Target, a glutaredoxin-like protein from Unionidae (possibly a single domain of it): MISLNQFRVLLAPLSFRLKTPAGLCSNDHCVRRLQLLMQMSTNSADKPLPKLFMFTKPQCGLCEEAKEVLKPYQHRFHFEEVNILLPENKEWFEKYRYEIPVFHFEGEFLMKYCVNTKVLETALKEYETFPL

Starting binder, a nanobody (VHH) of 120 residues: QVQLQESGGGLVQAGGSLRLSCAASGRTDGIQAMAWFRQTPGKEREFVAAISRSGSRTLYADSVKGRLTISRGNAKNTVSLQMNVLKPDDTAVYYCAARLGYNEPEPIYWGQGTQVTVSS

This is the structural model for those sequences.
């Protein structure tokens, strides 16, 4: 051995694959697994990604528009949709059926009807600063 | 609308102990968590420890686990930081912080800080 450059050549294919997730993660399940791995790869006092819940239903146009607005922020939170029409979500149906999409951040109500990017950015920065 | 007052800082020998306290006043009913941060000159403010409103959840930076303990004080809206086995590297200004709800206009309030100096 054994120059550092030769070591880099041996690792380049692996690093390249990890840096091009589009080629390795083409479906929703794979994307969620990568997000979980990034969240679980906290070494130092790195905190897990905050949880953002969107209360929604099938065929919700405002909900789909909200997800488009969320795209630039996807790497900064763990996203979960809560279908309020499912029987186990009856409490959420009664509470939110006229207000969807509704967003909860770390278990707290955040915003509704649409994504307010100023509110979202503030919540993200707050969590990234103060992790509890 | 929330005021935070730290106390208990000072000079202590390495290996010694200090207990910091922080009391929140003003509109405190919205506080969801309180925390300690610290800052040394030339470095960014770093997280030390946090505790939830009820005291049921705590979180510590890896660098302080086992040596520093955050707890709720006797009075409501008071937190303490018990600091044991202090090292010169623990020298810093310690800031108390309080977090309100995430949809609040000002989600985090900060105290003025209290100096902790650990001499060899």
């Amino acid at each position: 051995m054994i120059s550092l450059n030769q070591f880099r050549v041996l690792l380049a294919p692996l690093s390249f694959r990890l840096k091009t997730p589009a080629g390795l993660c083409s479906n929703d399940h794979c994307v969620r697994r990568l997000q979980l791995l990034m969240q679980m790869s906290t070494n130092s006092a790195d905190k897990p990604l905050p949880k953002l819940f969107m209360f929604t239903k099938p065929q919700c146009g405002l909900c789909e528009e909200a997800k488009e607005v969320l795209k630039p922020y996807q790497h900064r939170f763990h996203f979960e949709e809560v279908n309020i029409l499912l029987p186990e979500n009856k409490e959420w149906f009664e509470k939110y059926r006229y207000e969807i999409p509704v967003f909860h951040f770390e278990g707290e109500f955040l915003m509704k009807y649409c994504v307010n990017t100023k509110v979202l950015e503030t919540a993200l920065k707050e969590y990234e600063t103060f992790p509890l | 609308q929330v005021q935070l007052q730290e106390s208990g800082g000072g000079l202590v020998q390495a290996g010694g102990s200090l207990r910091l306290s922080c009391a929140a006043s003003g509109r405190t009913d919205g506080i969801q968590a309180m925390a300690w941060f610290r800052q040394t000159p030339g470095k960014e403010r770093e997280f030390v420890a946090a505790i939830s409103r009820s005291g049921s959840r705590t979180l510590y930076a890896d660098s302080v686990k086992g040596r520093l303990t955050i707890s709720r004080g006797n009075a409501k809206n008071t937190v303490s930081l018990q600091m044991n086995v202090l090292k010169p590297d623990d020298t810093a200004v310690y800031y108390c912080a309080a977090r309100l709800g995430y949809n609040e206009p000002e989600p985090i309030y900060w105290g003025q800080g209290t100096q902790v100096t650990v001499s060899s």

The site lies at the C-terminal end of the target sequence. It comprises a helical face (Val119, Thr122, Ala123, Glu126, Tyr127, Thr129), strand residues (Phe105, Glu108, Phe109, Leu110), the loop residue Glu106 and the tail Phe130, Pro131 and Leu132. The starting binder lays CDR3 against the helix and strands, and meets the tail with all three CDRs and the framework residues Phe37 and Phe47.

All structures and binding outcomes here come from a prediction model, and none is measured in an assay. Numbering runs sequentially along each chain and follows no antibody scheme. Swaps are always in the binder, and each variant is built on and compared with the best design so far, the incumbent.

## Variant 1: position 100

Leu100→Val shortens a CDR3 residue that only grazes target Glu126. The model says this swap greatly weakens the interface. It cannot place the variant on the target with confidence, and the starting design stays. So slight a contact does not explain the loss; a β-branched side chain may disturb the shape of the loop.

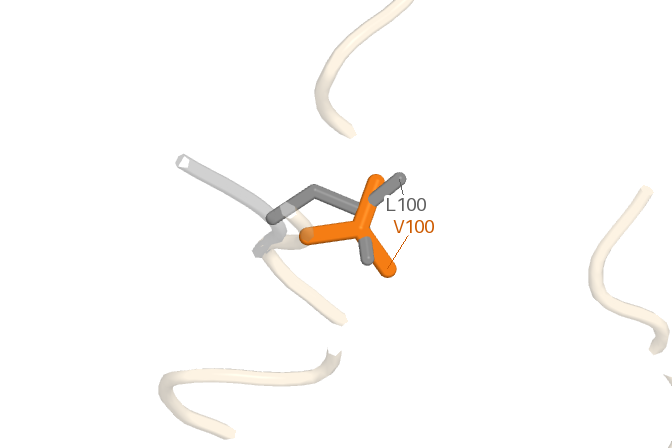
Leu100→Val overlaid on the earlier pose, with the old side chain gray, the new one orange and no target residue (blue in these close-ups) near enough to draw. Only one of the repeated predictions is pictured each time, with dashes for its possible hydrogen bonds; the discussion ignores those that don't recur across predictions.

## Variant 2: position 57

Arg57→Lys keeps the positive charge of a CDR2 residue that rests against target Leu132. Set against the incumbent on predicted binding, the variant is at a disadvantage and is dropped. No reliable pose emerges. In this background, the broad guanidinium group of arginine may cover the target's tail better than the narrow tip of lysine.

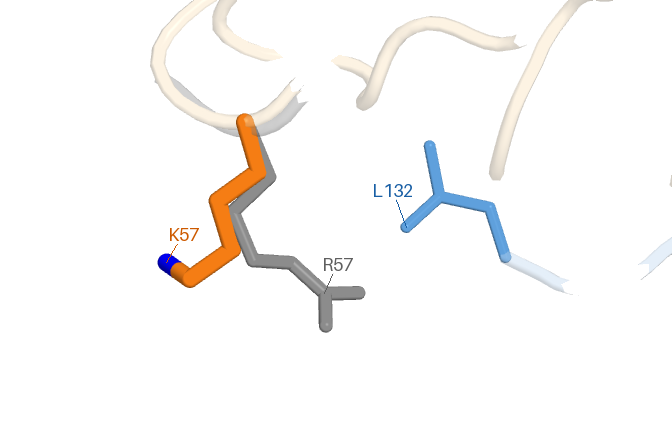
Arg57→Lys overlaid on the earlier pose, beside target Leu132.

## Variant 3: position 104

Glu104→Gln removes a negative charge from a CDR3 position with no persistent target contact. Predicted binding remains comparable, and the swap is not retained. The pose shifts, but glutamine makes no lasting contact either, which suggests that this charge matters little to the interface.

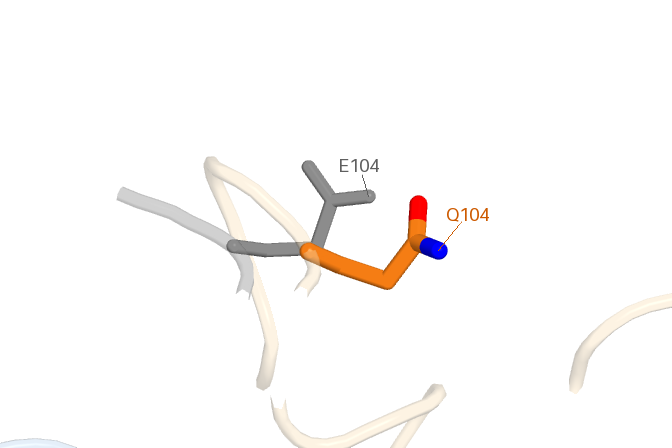
Glu104→Gln, with no target residue near enough to draw.

## Variant 4: positions 34 and 97

Met34→Tyr/Ala97→Pro alters two binder residues near target Phe130. Met34 in CDR1 brushes the ring, and Ala97 at the base of CDR3 packs against it. According to the model, the pair severely weakens the interface. The variant has no dependable pose and is discarded. Proline removes a backbone hydrogen-bond donor and tyrosine adds bulk, so either could distort the pocket around Phe130.

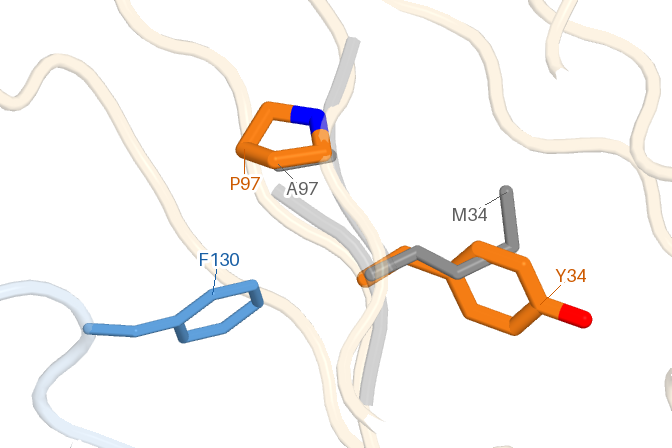
Met34→Tyr/Ala97→Pro overlaid on the earlier pose, around target Phe130.

## Variant 5: positions 32, 107 and 108

Gln32→Tyr/Pro107→Asn/Ile108→Glu spans CDR1 and CDR3. Binder Gln32 lightly touches target Glu108, Pro107 lies against target Glu126, and Ile108 contacts target Glu126, Thr129 and Phe130. On predicted binding, the incumbent holds a large advantage and is kept. The model finds no convincing placement for the variant. Replacing a hydrophobic isoleucine with an acid beside Glu126 and Phe130 is a plausible cause, although the swaps are not tested separately.

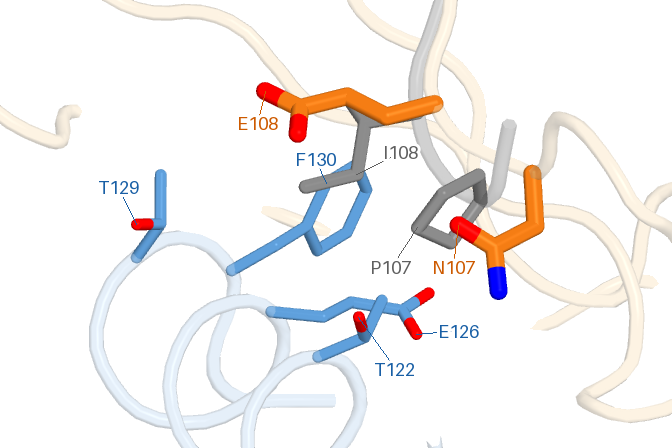
Pro107→Asn/Ile108→Glu overlaid on the earlier pose, with target Thr122, Glu126, Thr129 and Phe130.

## Variant 6: position 103

Asn103→Ser shortens a polar CDR3 residue in marginal contact with target Phe109 and Leu110. Predicted binding improves, and the variant becomes the incumbent. Serine touches the same residues just as lightly, so its own contacts do not account for the gain. The pose shifts, and the benefit may lie in how the binder as a whole settles on the target.

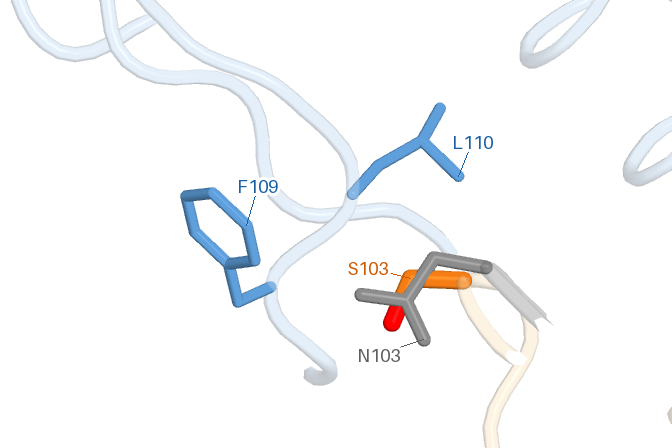
Asn103→Ser beside target Phe109 and Leu110.

## Variant 7: positions 98 and 107

Ala98→Val/Pro107→Glu changes CDR3 where Ala98 skims target Phe130 and Pro107 sits against target Glu126. The model predicts a much weaker interface. It gives no trustworthy pose, and neither swap is kept. Valine may crowd the base of the loop, while glutamate gives up the rigidity of proline and brings a like charge close to Glu126. Their separate effects are unknown.

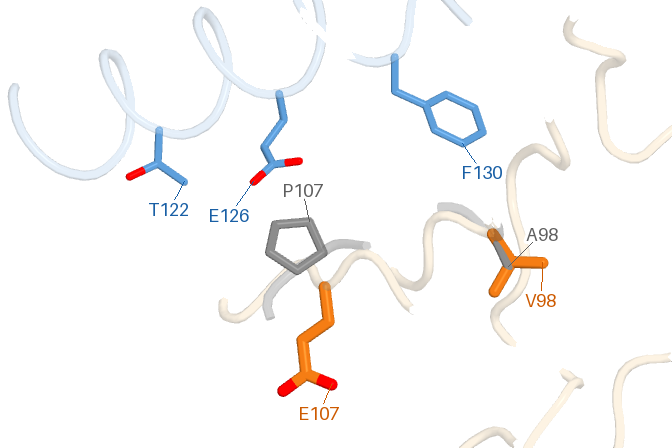
Ala98→Val/Pro107→Glu overlaid on the earlier pose, with target Thr122, Glu126 and Phe130.

## Variant 8: positions 97, 101 and 102

Ala97→Phe/Gly101→Asp/Tyr102→Arg replaces three CDR3 residues. Ala97 contacts target Phe130, and Gly101 grazes target Glu108. Tyr102 packs among target Phe105, Glu106, Glu108, Ala123, Glu126 and Tyr127. It also hydrogen-bonds to Glu108 through its own backbone, and to the backbone of target Leu132.

Predicted binding favors the incumbent by a wide margin. The variant cannot be placed reliably and is dropped. Each swap carries a risk: phenylalanine may take up the room that Phe130 needs, aspartate may repel Glu108, and arginine removes an aromatic ring from a partly hydrophobic cleft.

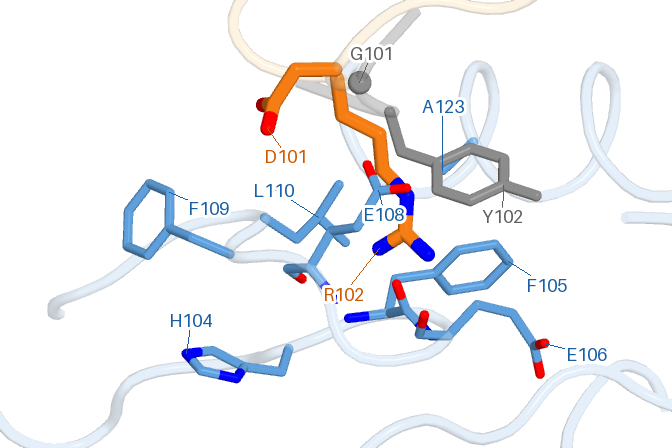
Gly101→Asp/Tyr102→Arg overlaid on the earlier pose, with target residues including Phe105, Glu106, Glu108 and Ala123.

## Variant 9: positions 32, 57 and 102

Gln32→Arg/Arg57→Lys/Tyr102→Trp makes a swap in each CDR. Gln32 lies at the edge of target Glu108. In the incumbent, Arg57 forms a salt bridge with target Glu106 and rests on Leu132, while Tyr102 fills the cleft lined by target Phe105, Ala123 and Tyr127. Modelled binding improves, and all three swaps are carried forward.

The pose shifts, and Arg32 packs against Glu108 and forms a salt bridge with it. Lys57 keeps the Leu132 contact but lacks the bridge to Glu106. Trp102 retains the packing on target Phe105, Glu108, Ala123, Glu126 and Tyr127 and the backbone hydrogen bond to Glu108, while giving up the contact with Glu106 and the bond to Leu132. Binder framework residue Trp110 now reaches target Thr129.

The new charge pair and the larger ring are plausible sources of the gain, but neither is isolated. Since Arg57→Lys alone is unfavorable in variant 2, it may simply be tolerated here.

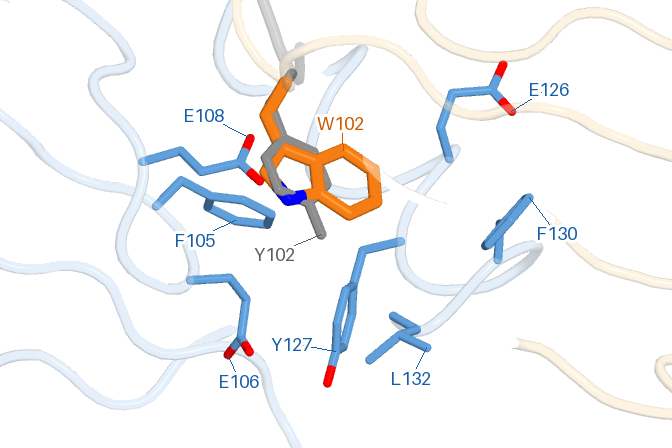
Tyr102→Trp among target Phe105, Glu106, Glu108, Glu126, Tyr127, Phe130 and Leu132.

## Variant 10: positions 51 and 103

Ile51→Glu/Ser103→Asn puts an acid in CDR2 and restores the original residue at 103. Ile51 brushes target Leu132, and Ser103 by now packs against target Leu110. The model says the pair strengthens the interface, making this variant the incumbent. Glu51 and Asn103 make the same contacts as their predecessors, which leaves the gain unexplained. Given variant 6, either the preference at 103 depends on the surrounding sequence or Glu51 outweighs a cost of the reversion.

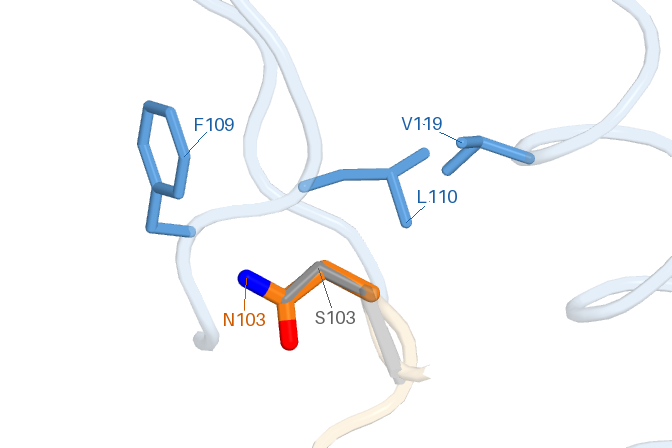
Ser103→Asn near target Phe109, Leu110 and Val119.

## Variant 11: position 107

Pro107→Ser replaces the CDR3 proline, which in the incumbent lies against target Thr122 and Glu126. The predicted advantage goes to the incumbent, so proline stays. Serine hydrogen-bonds to Glu126 through both backbone and side chain, but the packing on the helix is lost, as is the backbone hydrogen bond from binder Trp102 to target Glu108. Proline probably holds the loop in a shape worth more than the added polar contacts.

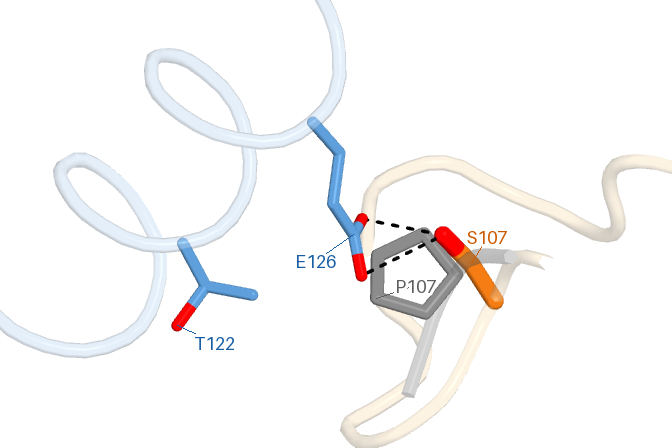
Pro107→Ser beside target Thr122 and Glu126.

## Variant 12: position 98

Ala98→Leu enlarges a CDR3 residue that just reaches target Phe130. Predicted binding deteriorates sharply. The model settles on no pose, and alanine is retained. This single swap suggests that there is little room at the base of the loop, consistent with the result for the valine-containing variant 7.

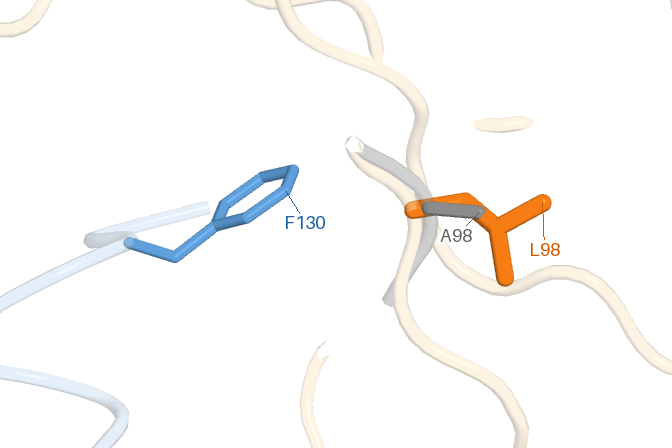
Ala98→Leu overlaid on the earlier pose, near target Phe130.

## Variant 13: position 33

Ala33→Thr adds a hydroxyl and a methyl group to a CDR1 residue that packs against target Phe130. The model says the swap weakens the interface, and it is not adopted. Threonine keeps the Phe130 contact, touches target Leu132 and hydrogen-bonds to its backbone. However, binder Ile108 loses its contact with target Thr129. The extra bulk may nudge the tail out of its best fit.

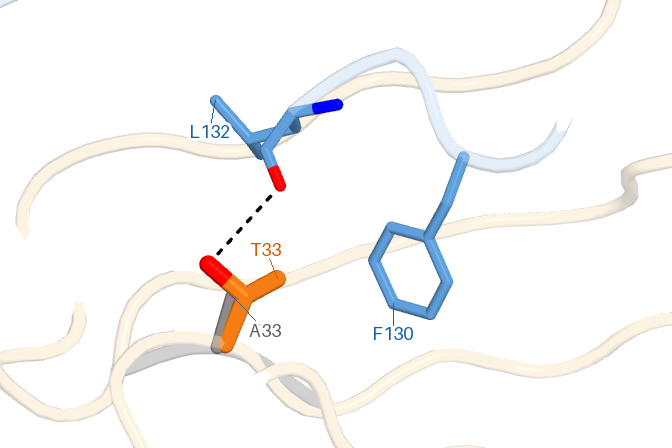
Ala33→Thr with target Phe130 and Leu132, the earlier binder overlaid on the new pose.

## Variant 14: positions 52 and 107

Ser52→Asn/Pro107→Ser changes a CDR2 residue that skims target Leu132, along with the proline against target Thr122 and Glu126. Predicted binding favors the incumbent, which stays in place. Asn52 remains peripheral, and Ser107 hydrogen-bonds to Glu126. Binder Trp102 gains contact with Leu132 but loses its packing on target Ala123 and its backbone bond to target Glu108. That bond also disappears in variant 11, which points to the proline swap as the likely cause.

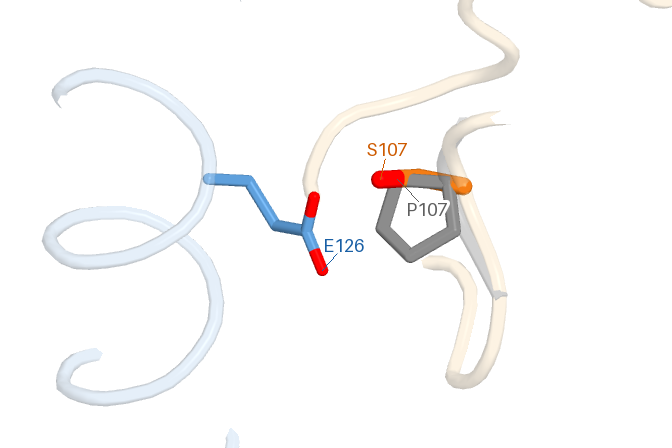
Pro107→Ser with target Glu126, the earlier binder overlaid on the new pose.

## Variant 15: positions 32, 50 and 101

Arg32→Ser/Ala50→Leu/Gly101→Arg involves all three CDRs. Arg32 forms a salt bridge with target Glu108, Ala50 sits against target Leu132, and Gly101 grazes Glu108. Modelled binding deteriorates markedly. The variant yields no credible pose and is set aside. Serine cannot make the salt bridge, leucine may crowd the tail, and replacing glycine may strain CDR3, but the result does not distinguish among these.

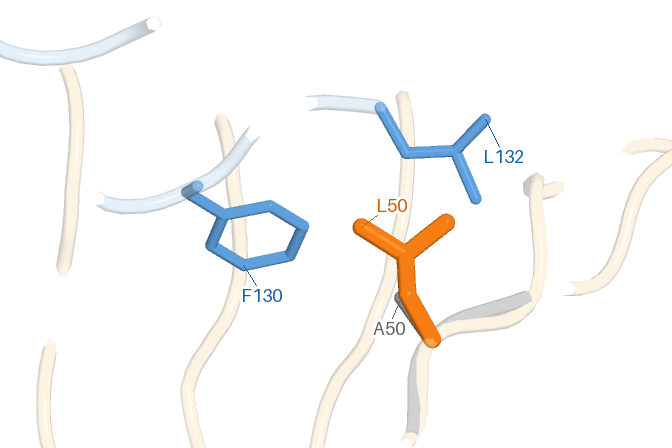
Ala50→Leu overlaid on the earlier pose, with target Phe130 and Leu132.

## Variant 16: positions 51, 57 and 103

Glu51→Ile/Lys57→Arg/Asn103→Tyr combines two CDR2 reversions with an aromatic residue in CDR3. Glu51 brushes target Leu132, Lys57 packs against it, and Asn103 contacts target Leu110. The model predicts a greatly weakened interface, and the incumbent is kept.

The reverted residues touch Leu132 as their predecessors do. Tyr103 packs against target Phe109 as well as Leu110, but the backbone bond from binder Trp102 to target Glu108 is lost. The bulky ring may displace its neighbor, although the reversions could also contribute.

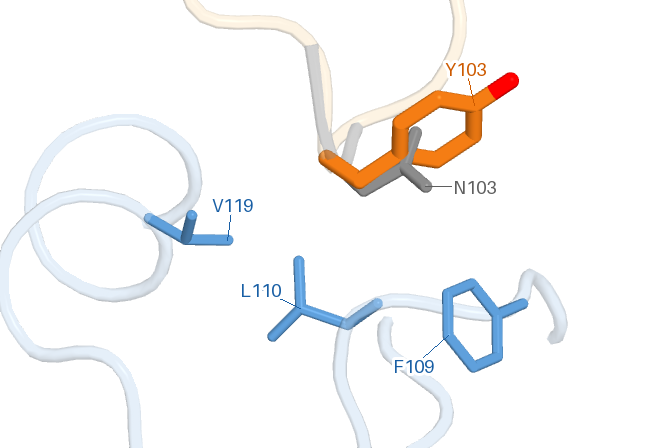
Asn103→Tyr near target Phe109, Leu110 and Val119.

## Variant 17: positions 32, 50 and 99

Arg32→Tyr/Ala50→Ile/Arg99→Tyr replaces both arginines that form salt bridges with target Glu108, and the alanine against target Leu132. Arg99, in CDR3, also packs on target Phe130 and hydrogen-bonds to the Leu132 backbone. On predicted binding, the incumbent is far ahead. The variant has no well-defined pose and is dropped. Leaving Glu108 without these positive partners is a likely cost, and isoleucine may also crowd the tail.

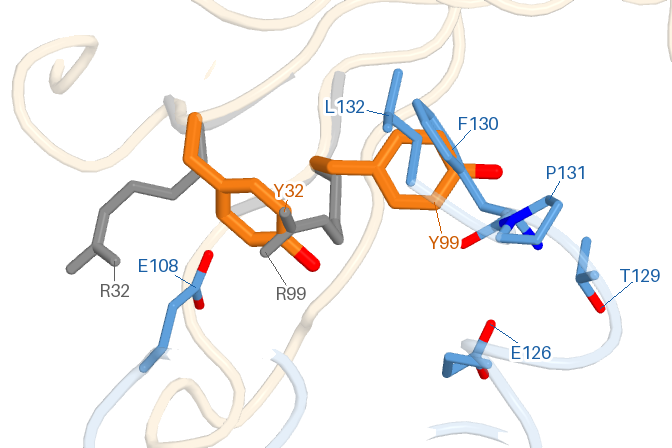
Arg32→Tyr/Arg99→Tyr overlaid on the earlier pose, with target residues including Glu108, Glu126, Phe130 and Leu132.

## The resulting design

The best design overall is variant 10, which differs from the start by Gln32→Arg/Ile51→Glu/Arg57→Lys/Tyr102→Trp. Its predicted binding is far better than that of the starting design, and the model is confident in its interface.

Final sequence: QVQLQESGGGLVQAGGSLRLSCAASGRTDGIRAMAWFRQTPGKEREFVAAESRSGSKTLYADSVKGRLTISRGNAKNTVSLQMNVLKPDDTAVYYCAARLGWNEPEPIYWGQGTQVTVSS

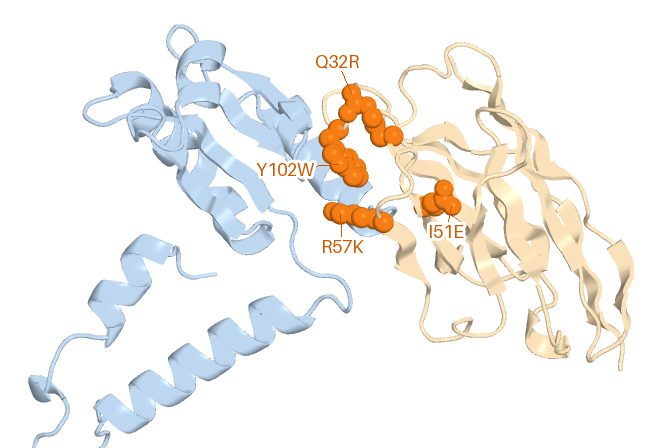
The whole final complex, with the target pale blue, the binder pale orange and the side chains that differ from the start as orange spheres.

## What the target wants

The predictions favor a binder that cradles the target's tail on small side chains. Binder Ala33, Ala35 and Ala97 leave room for Phe130, flanked by Phe37 and Ile108, while Ala50, Lys57 and Leu59 meet Pro131 and Leu132. Enlarging Ala33 or the nearby Ala98 is unfavorable on its own; for Ala50 and Ala97, the evidence comes only from combined swaps.

Along the strands and helix, the favored designs place an aromatic residue at 102, in the cleft lined by target Phe105, Ala123 and Tyr127. The best also pairs target Glu108 with Arg32 and Arg99, keeps a compact polar residue at 103, and covers the helix with Pro107, Ile108 and Trp110. Leu100 is preferred to valine despite its slight contact.

The predictions argue against crowding the tail, replacing Pro107, and losing the backbone hydrogen bond from binder residue 102 to target Glu108. Less directly, they caution against acids beside target Glu108 or Glu126. New hydrogen bonds or extra packing bring no predicted gain when established contacts are lost elsewhere.